# Exploring a minibinder interface, substitution by substitution

The target is a response regulator from Bacillales, or possibly one domain of it.

Target sequence: MKIHLTINSALEETEIHIHAKEYNEHIEKLMKQLQAVQTTMLDGYLQQEIHLIKITDIYSVYAEGAKVFLQTEEQEFESKRKLYELEAQLAKDFARVSKSTLVNINKISSIQMGKIGATELLLENDVSIHVSRKYLKELKRQLGIGREL

Starting minibinder: MPEYLERQLRRIESFFRELEEMIRAGRAGEEEFKGLFIDFKYLAYFFRKALEAYLEEARRRRQ

Computed backbone of the complex, before any changes:
């Protein structure tokens, strides 16, 4: 394994980029060790590279076909984990909004409960995401909103 | 980069297929339509981001 270190004083934070031919048991062990040091990072794939992505940079997680993607503001990364696994692992930071999508709770700026019943989550980048009716009750419970007093 | 843009395009294409099926089945009521509109705006936002990234990369390659 080759290790290269580059110091760039213009960086706002340290970055780790891992280049590997495949995701094998050795890489999995390395990712676990790095995650133990970095308490809020996920591994994601882009063009044969393994990226460590801060949870705070992820807006949503979605499934397309058999694959799962971590959506950031500018890019997306493939996750090797299934949507339900990420939902369980990230339960403090993410909530299910549909069959195929989790949203980052910490990126919600407001929640609109329309008279017509379509629930809209406004995110910090001023984009909105729709909450399917099936998932609304659990979302409210997870966010601690609700109901009345 | 072309893969990211293509995936976002596929998400939009799938959205319109689902919309057509919903209309054909008579399931597109006012609540469903509002939800679909929110979903479309969400997809359009990230498609635009993907297109911007693609165009920026294309500019760099030509320099």
């Amino acid at each position: 394994m080759k290790i290269h270190l580059t110091i760039n004083s213009a960086l706002e934070e340290t970055e780790i980029h891992i280049h590997a031919k495949e995701y094998n048991e050795h890489i999995e062990k390395l990712m676990k060790q790095l995650q133990a040091v970095q308490t809020t990072m996920l591994d994601g794939y882009l063009q044969q590279e393994i990226h460590l992505i801060k949870i705070t940079d992820i807006y949503s997680v979605y499934a397309e076909g058999a694959k799962v993607f971590l959506q950031t503001e500018e890019q997306e990364f493939e996750s090797k984990r299934k949507l339900y696994e990420l939902e369980a692992q990230l339960a403090k930071d993410f909530a299910r909004v549909s069959k195929s999508t989790l949203v980052n709770i910490n990126k919600i700026s407001s929640i609109q409960m329309g008279k017509i019943g379509a629930t809209e989550l406004l995110l910090e980048n001023d984009v909105s995401i729709h909450v399917s009716r099936k998932y609304l009750k659990e979302l409210k419970r997870q966010l601690g909103i609700g109901r009345e007093l | 980069m072309p893969e990211y843009l293509e995936r976002q395009l596929r998400r939009i294409e799938s959205f319109f297929r689902e919309l057509e099926e919903m209309i054909r089945a008579g399931r597109a009521g006012e609540e469903e339509f509002k939800g679909l509109f929110i979903d479309f705006k969400y997809l359009a936002y990230f498609f635009r981001k993907a297109l911007e990234a693609y165009l920026e990369e294309a500019r760099r390659r030509r320099q």

All structures and outcomes here come from computation, and none from experiment.

## Step 1: K41R

Q: Does K41R reduce the binder's affinity for the target?

A: No, predicted affinity seems steady. On the binder's helix 2, lysine and arginine alike only graze the target's E120 and V127, so both charge and contacts are retained. The starting design remains the parent sequence, the best so far and the basis for the next step.

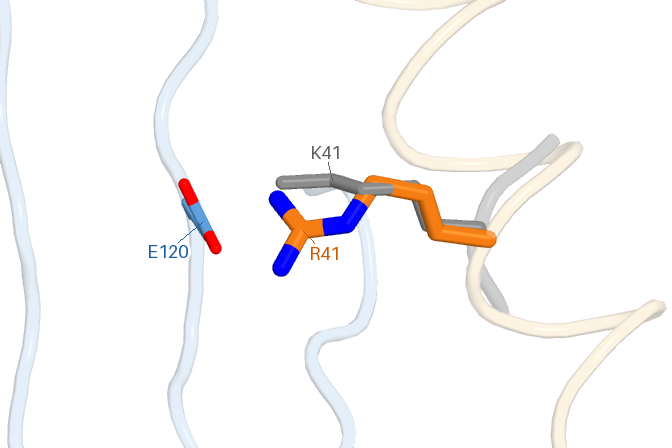
K41R near the target's E120, with the old side chain in gray, the new one in orange and the target in blue. Only one of the repeated predictions is pictured each time, with dashes for its possible hydrogen bonds; some don't hold up in repeat predictions, and the text doesn't count them.

## Step 2: E30L+G35A

Q: Does the E30L+G35A variant lose affinity for the target?

A: No, modelled affinity is preserved. The binder's loop residue E30 has no lasting partner, whereas leucine reaches the target's I116. On helix 2, alanine rests against the target's H130, which glycine only brushes. These added contacts bring no net benefit, and neither substitution is kept.

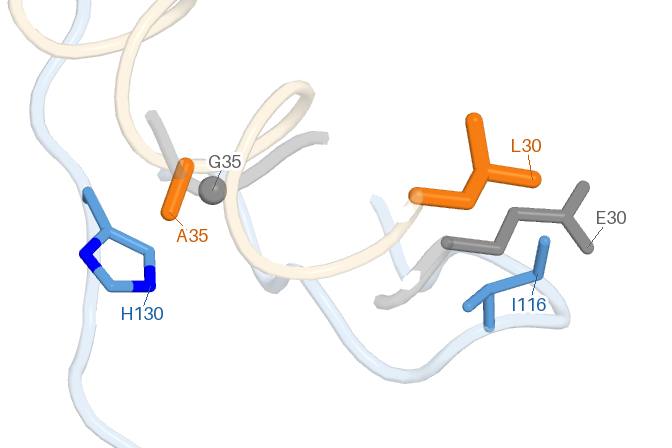
E30L+G35A with the target's I116 and H130.

## Step 3: K49I

Q: Is K49I an improvement over the parent sequence for binding the target?

A: No, it's a predicted setback and is dropped. The binder's K49, on helix 2, forms salt bridges with the target's E73 and E74. The variant cannot be placed reliably on the target, but a neutral, oily side chain is probably a poor partner for these acids.

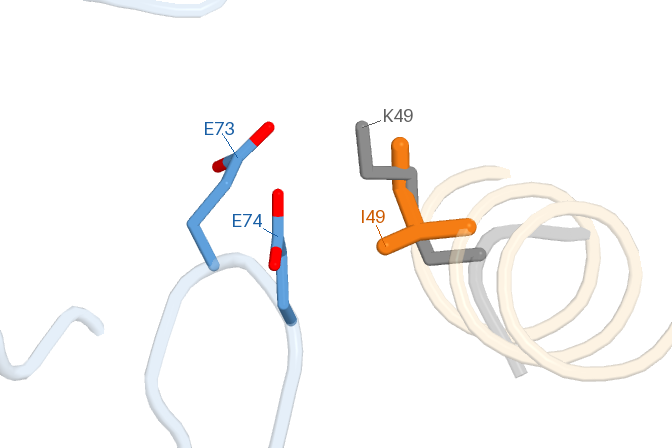
K49I beside the target's E73 and E74.

## Step 4: Q8F

Q: Does Q8F raise, lower or preserve binding to the target?

A: It lowers predicted binding, so the parent sequence stays. The binder's Q8, on helix 1, hydrogen bonds to the target's E76. A rigid aromatic ring may fit badly here, though the variant has no dependable binding geometry to confirm that.

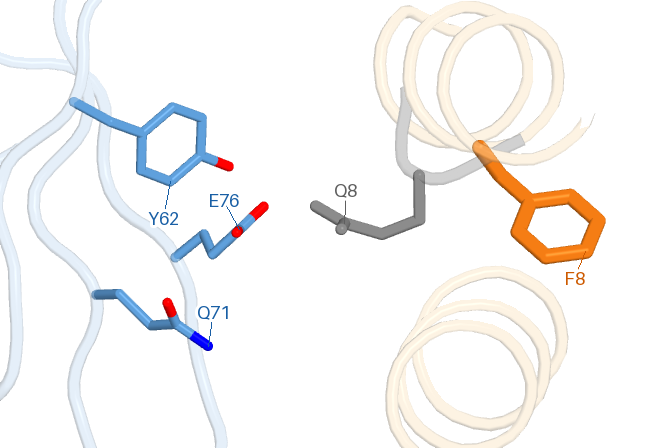
Q8F with the target's Y62, Q71 and E76.

## Step 5: R7Y+D39Y

Q: Does R7Y+D39Y disrupt the binder's association with the target?

A: Yes, association is expected to suffer, and the pair is discarded. The binder's R7, on helix 1, lies against the target's F69 and forms salt bridges with its E64 and E76. On helix 2, the binder's D39 merely skims the target's H130. Lost charge pairing is plausible, but the variant's placement is uncertain and either substitution could be responsible.

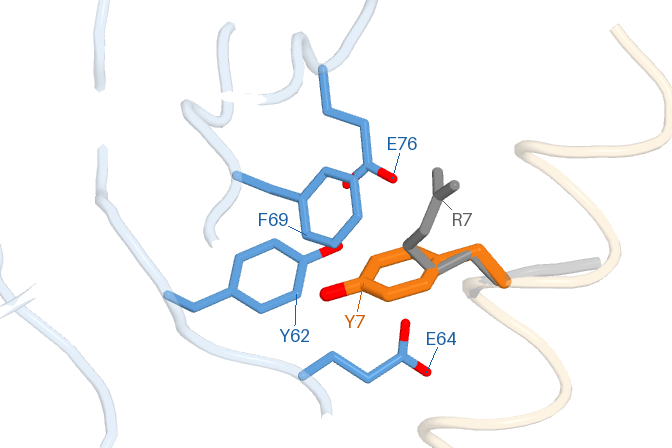
R7Y overlaid on the parent sequence's pose, near the target's Y62, E64, F69 and E76.

## Step 6: M1N

Q: Does M1N reduce the binder's affinity for the target?

A: Yes, computed affinity seems to decrease, so methionine stays. It sits in the binder's opening loop and hardly meets the target's Q47. The variant gives no trustworthy complex, and the contacts do not explain the loss.

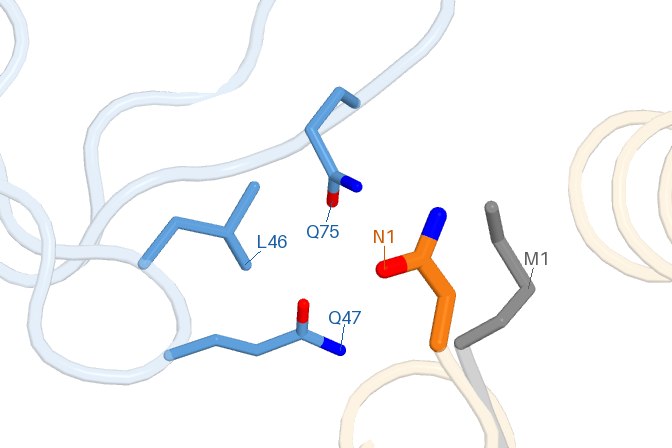
M1N overlaid on the parent sequence's pose, near the target's L46, Q47 and Q75.

## Step 7: R7N

Q: Does the R7N variant lose affinity for the target?

A: Yes, predicted affinity is lost, and arginine stays. This time binder position 7 changes alone. The new contacts are uncertain, but short, neutral asparagine cannot form salt bridges with the target's E64 and E76, suggesting that arginine's charge or reach matters.

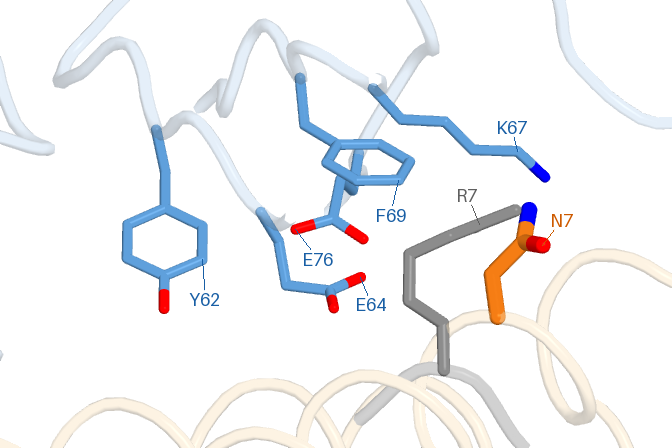
R7N among the target's E64, F69 and E76.

## Step 8: I38F

Q: Is I38F an improvement over the parent sequence?

A: No, modelled binding worsens, and the substitution is dropped. The binder's I38, on helix 2, nestles against the target's strand residues E120, S128, I129 and H130. Phenylalanine may be too bulky for this spot, although no reliable structure shows how it sits.

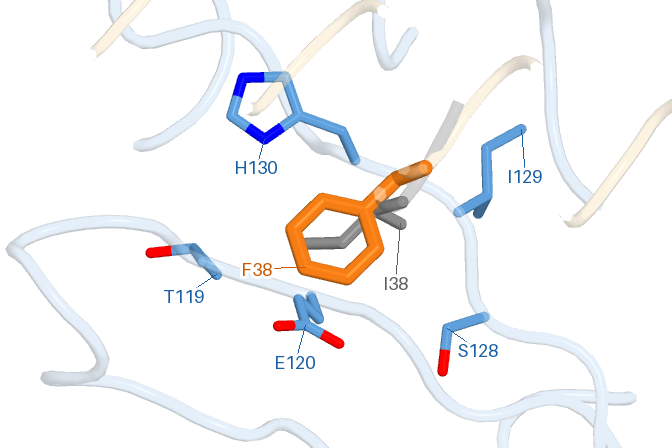
I38F with the target's E120, S128, I129 and H130.

## Step 9: E30N+F46Y

Q: Does E30N+F46Y raise, lower or preserve binding?

A: It lowers computed binding and is not kept. The binder's E30 has no stable contact, while its F46, on helix 2, leans on the target's Q71. That makes tyrosine's added hydroxyl a suspect, but with two changes and an uncertain complex, the cause stays open.

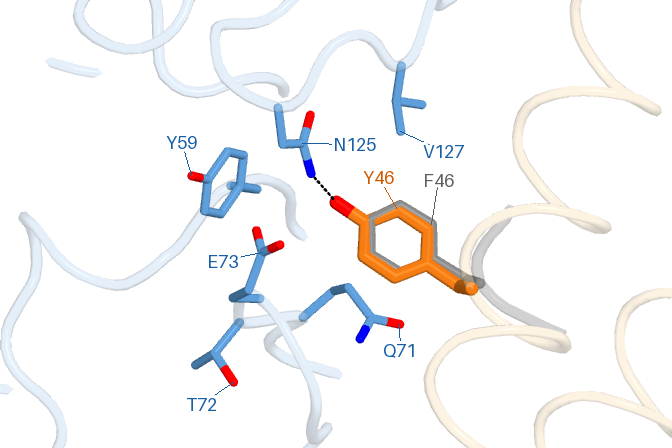
F46Y among the target's Y59, Q71, E73, N125 and V127.

## Step 10: E31Q

Q: Does E31Q disrupt the binder's association with the target?

A: No, predicted association is about the same, and the parent sequence stands. The binder's E31, on helix 2, touches the target's G117 and forms a salt bridge with its R133. Neutral glutamine only grazes that patch, so the bridge appears dispensable.

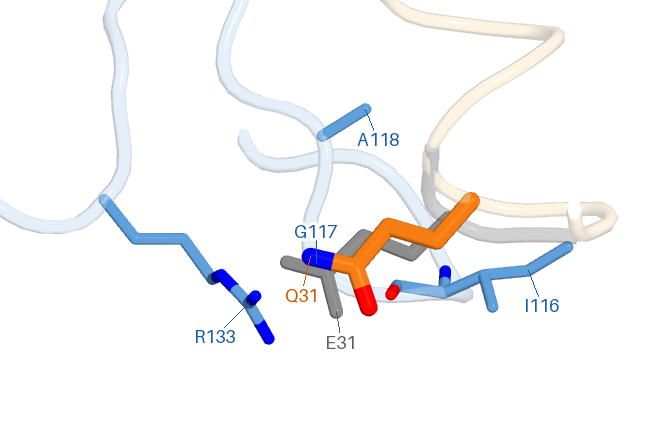
E31Q near the target's I116, G117, A118 and R133.

## Step 11: K34V

Q: Does K34V reduce the binder's affinity for the target?

A: No, modelled affinity seems steady. On helix 2, valine keeps lysine's contact with the target's I116 and adds its A118, both nonpolar partners. Elsewhere, a little packing is gained, but the binder's K49 loses its salt bridge to the target's E74. These effects may cancel, and K34V is not adopted.

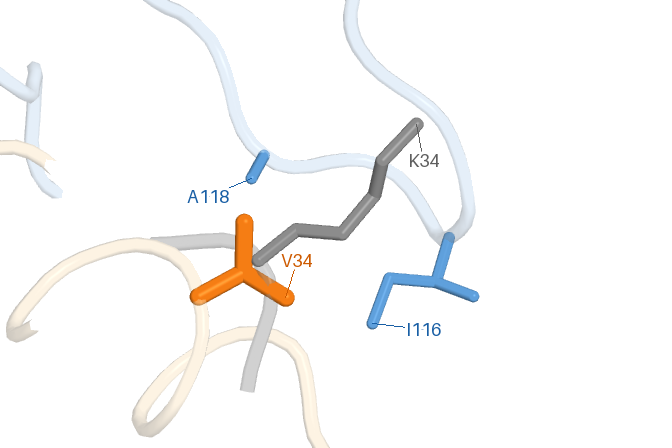
K34V beside the target's I116 and A118.

## Step 12: E32Y

Q: Does the E32Y variant lose affinity for the target?

A: No, affinity is predicted to hold. Neither glutamate nor tyrosine at this helix 2 position consistently reaches the target, which probably explains the indifference. The parent sequence is unchanged.

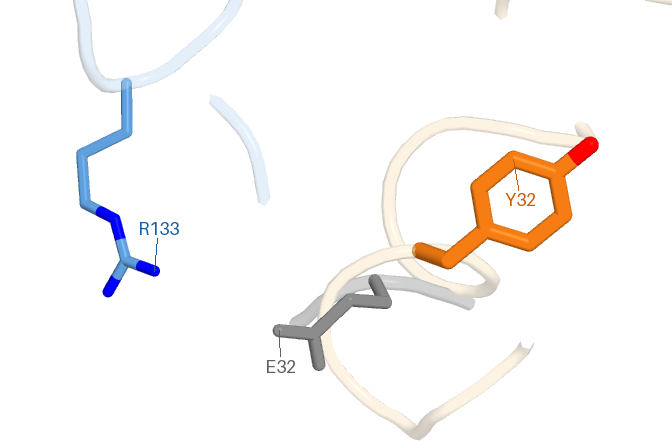
E32Y with the target's R133.

## Step 13: Q8M

Q: Is Q8M an improvement over the parent sequence?

A: Yes, it's a large improvement in predicted binding, and the variant becomes the parent sequence. Methionine trades glutamine's hydrogen bond to the target's E76 for packing against the same residue. Given the Q8F result, the site seems to suit a nonpolar side chain that is slim and flexible.

Neighbors on helix 1 also adjust, which may contribute. The binder's Y4 leaves the target's Q71, Q75 and E76 for its L46 and Q47, and the binder's R11 settles against the target's E64.

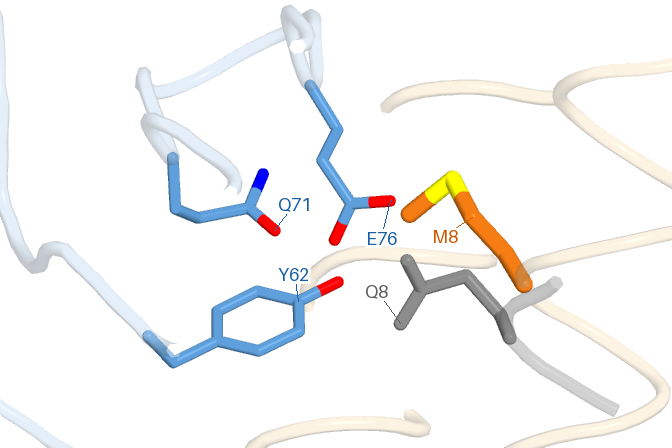
Q8M with the target's Y62, Q71 and E76.

## Step 14: L43H

Q: Does L43H raise, lower or preserve binding?

A: It raises predicted binding and joins Q8M in the parent sequence. Leucine at this helix 2 position has no persistent contact, but histidine lies against the target's Y62, plausibly a favorable meeting of rings. The binder's R11 also gains a salt bridge to the target's E76.

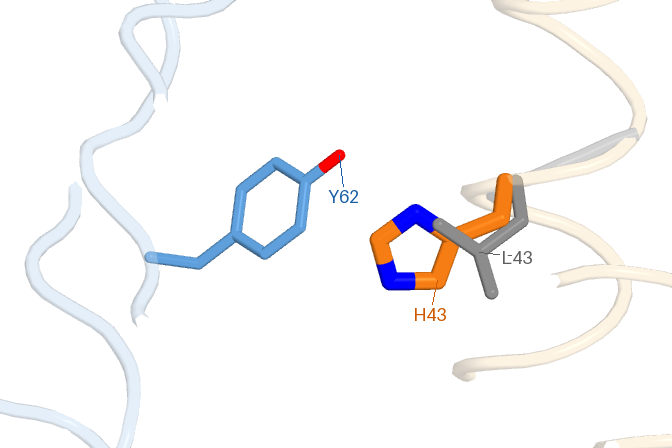
L43H beside the target's Y62.

## Step 15: R7M+F46Y

Q: Does R7M+F46Y disrupt the binder's association with the target?

A: Yes, computed association weakens, and the pair is dropped. Methionine keeps arginine's contact with the target's F69 but loses the salt bridge to its E76. The binder's F46 now spans the target's Y59, Q71, T72, E73 and V127. Tyrosine retains only Q71 and E73 from that patch, while adding a hydrogen bond to the target's N125. Lost charge, reduced packing or both could be to blame.

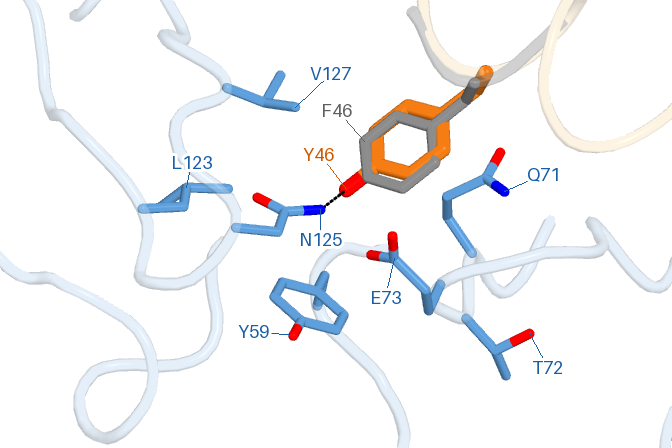
F46Y with the target's Y59, Q71, T72, E73, N125 and V127.

## Step 16: R11Q

Q: Does R11Q reduce the binder's affinity for the target?

A: Yes, predicted affinity seems to decrease, so arginine stays. From helix 1, the binder's R11 rests on the target's Y62 and forms salt bridges with its E64 and E76. Glutamine keeps only packing against the target's E64, suggesting that this acidic patch favors a long, positive side chain.

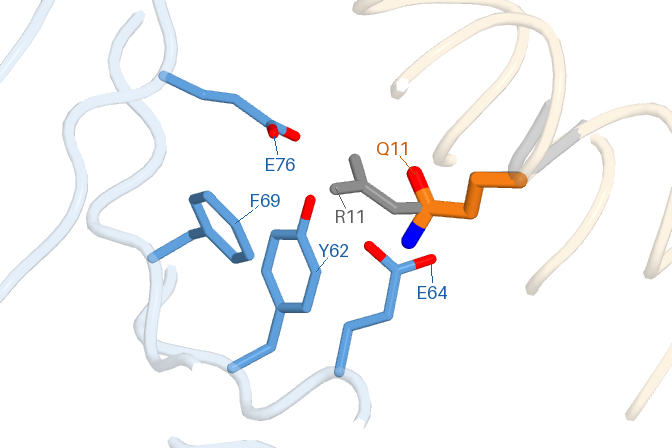
R11Q among the target's Y62, E64, F69 and E76.

## Step 17: R7E+F46L

Q: Does the R7E+F46L variant lose affinity for the target?

A: Yes, the predicted loss is large, and the pair is discarded. No convincing complex emerges. Glutamate may repel the target's E76, which arginine pairs with, and leucine may cover less of the patch around the target's Y59 and V127 than phenylalanine does. Their shares of the loss cannot be separated.

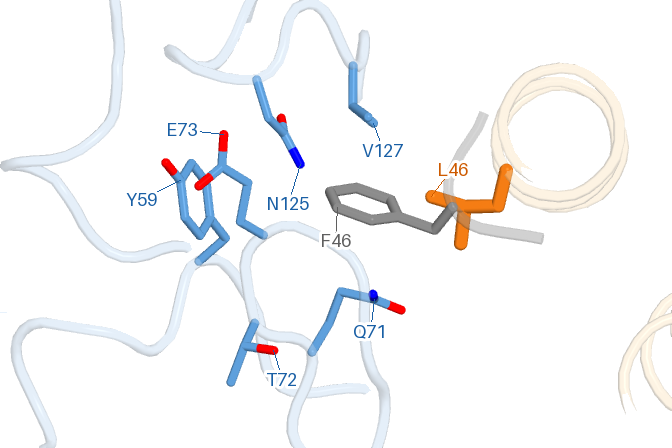
F46L among the target's Y59, Q71, E73 and V127.

## Step 18: I12V+K34A

Q: Is I12V+K34A an improvement over the parent sequence?

A: Yes, modelled binding improves, and both substitutions enter the parent sequence. Binder position 12, on helix 1, has no lasting target contact before or after. At position 34, lysine now only skims the target's I116, G117 and A118, whereas alanine sits against that isoleucine. The gain comes despite the binder's D39 losing a hydrogen bond to the backbone of the target's H130. Closer nonpolar packing may help, but neither substitution is tested alone.

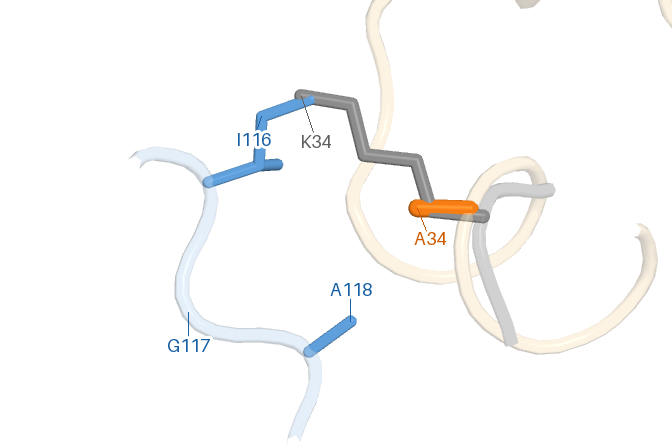
K34A near the target's I116, G117 and A118.

## Step 19: K49H

Q: Does K49H raise, lower or preserve binding?

A: It lowers expected binding, so lysine stays. Histidine still touches the target's E73, but a hydrogen bond replaces the salt bridge. Since histidine is mostly neutral, this result and K49I both point to a need for positive charge here.

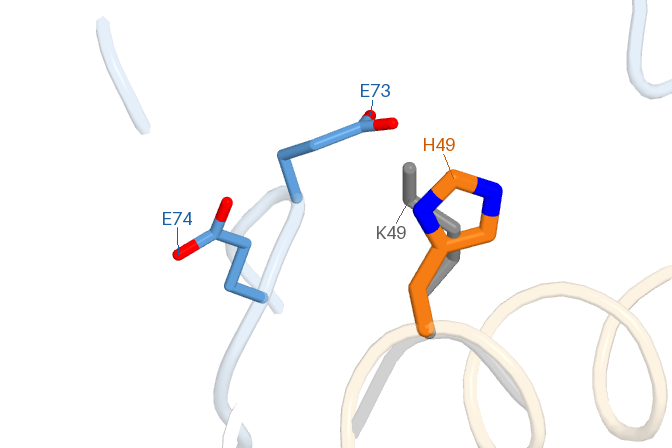
K49H beside the target's E73 and E74.

## The resulting design

The best design carries Q8M+I12V+K34A+L43H. It is predicted to bind far better than the starting minibinder, and its interface is modelled with confidence.

Final sequence: MPEYLERMLRRVESFFRELEEMIRAGRAGEEEFAGLFIDFKYHAYFFRKALEAYLEEARRRRQ

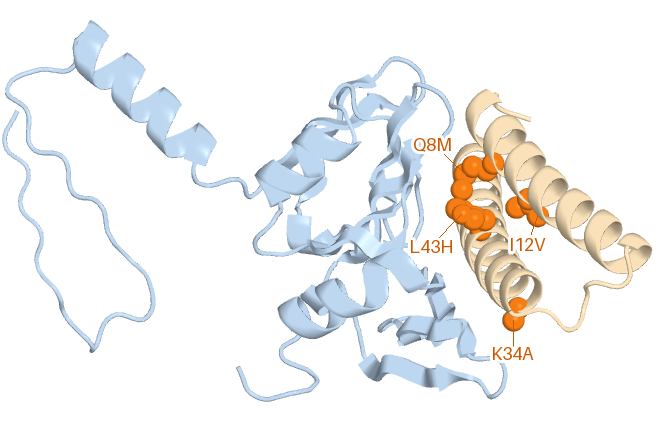
The final complex, with the target in pale blue, the binder in pale orange and the side chains changed by Q8M+I12V+K34A+L43H as orange spheres.

## What this target wants from a binder

The predictions favor long, positive side chains facing the target's glutamates. The binder's R7 pairs with the target's E76, its R11 with the target's E64 and E76, and its K49 with the target's E73.

They also favor packing of the appropriate shape: flexible methionine at binder position 8, the largest gain, along with isoleucine at 38 and histidine at 43. Phenylalanine at 46 looks worth keeping, though it changes only alongside other substitutions, and the smaller V12 and A34 are supported only as a pair. The binder's Y42 and Y45 hydrogen bond to the target's S60 and E73, respectively, but go untested.

Extra contacts alone do not ensure a predicted gain, and the substitutions tried at binder positions 31, 32 and 41 make little difference. The changes to avoid are removing positive charge at 7, 11 or 49, placing bulky phenylalanine at 8 or 38 and, for reasons still unclear, putting asparagine at position 1.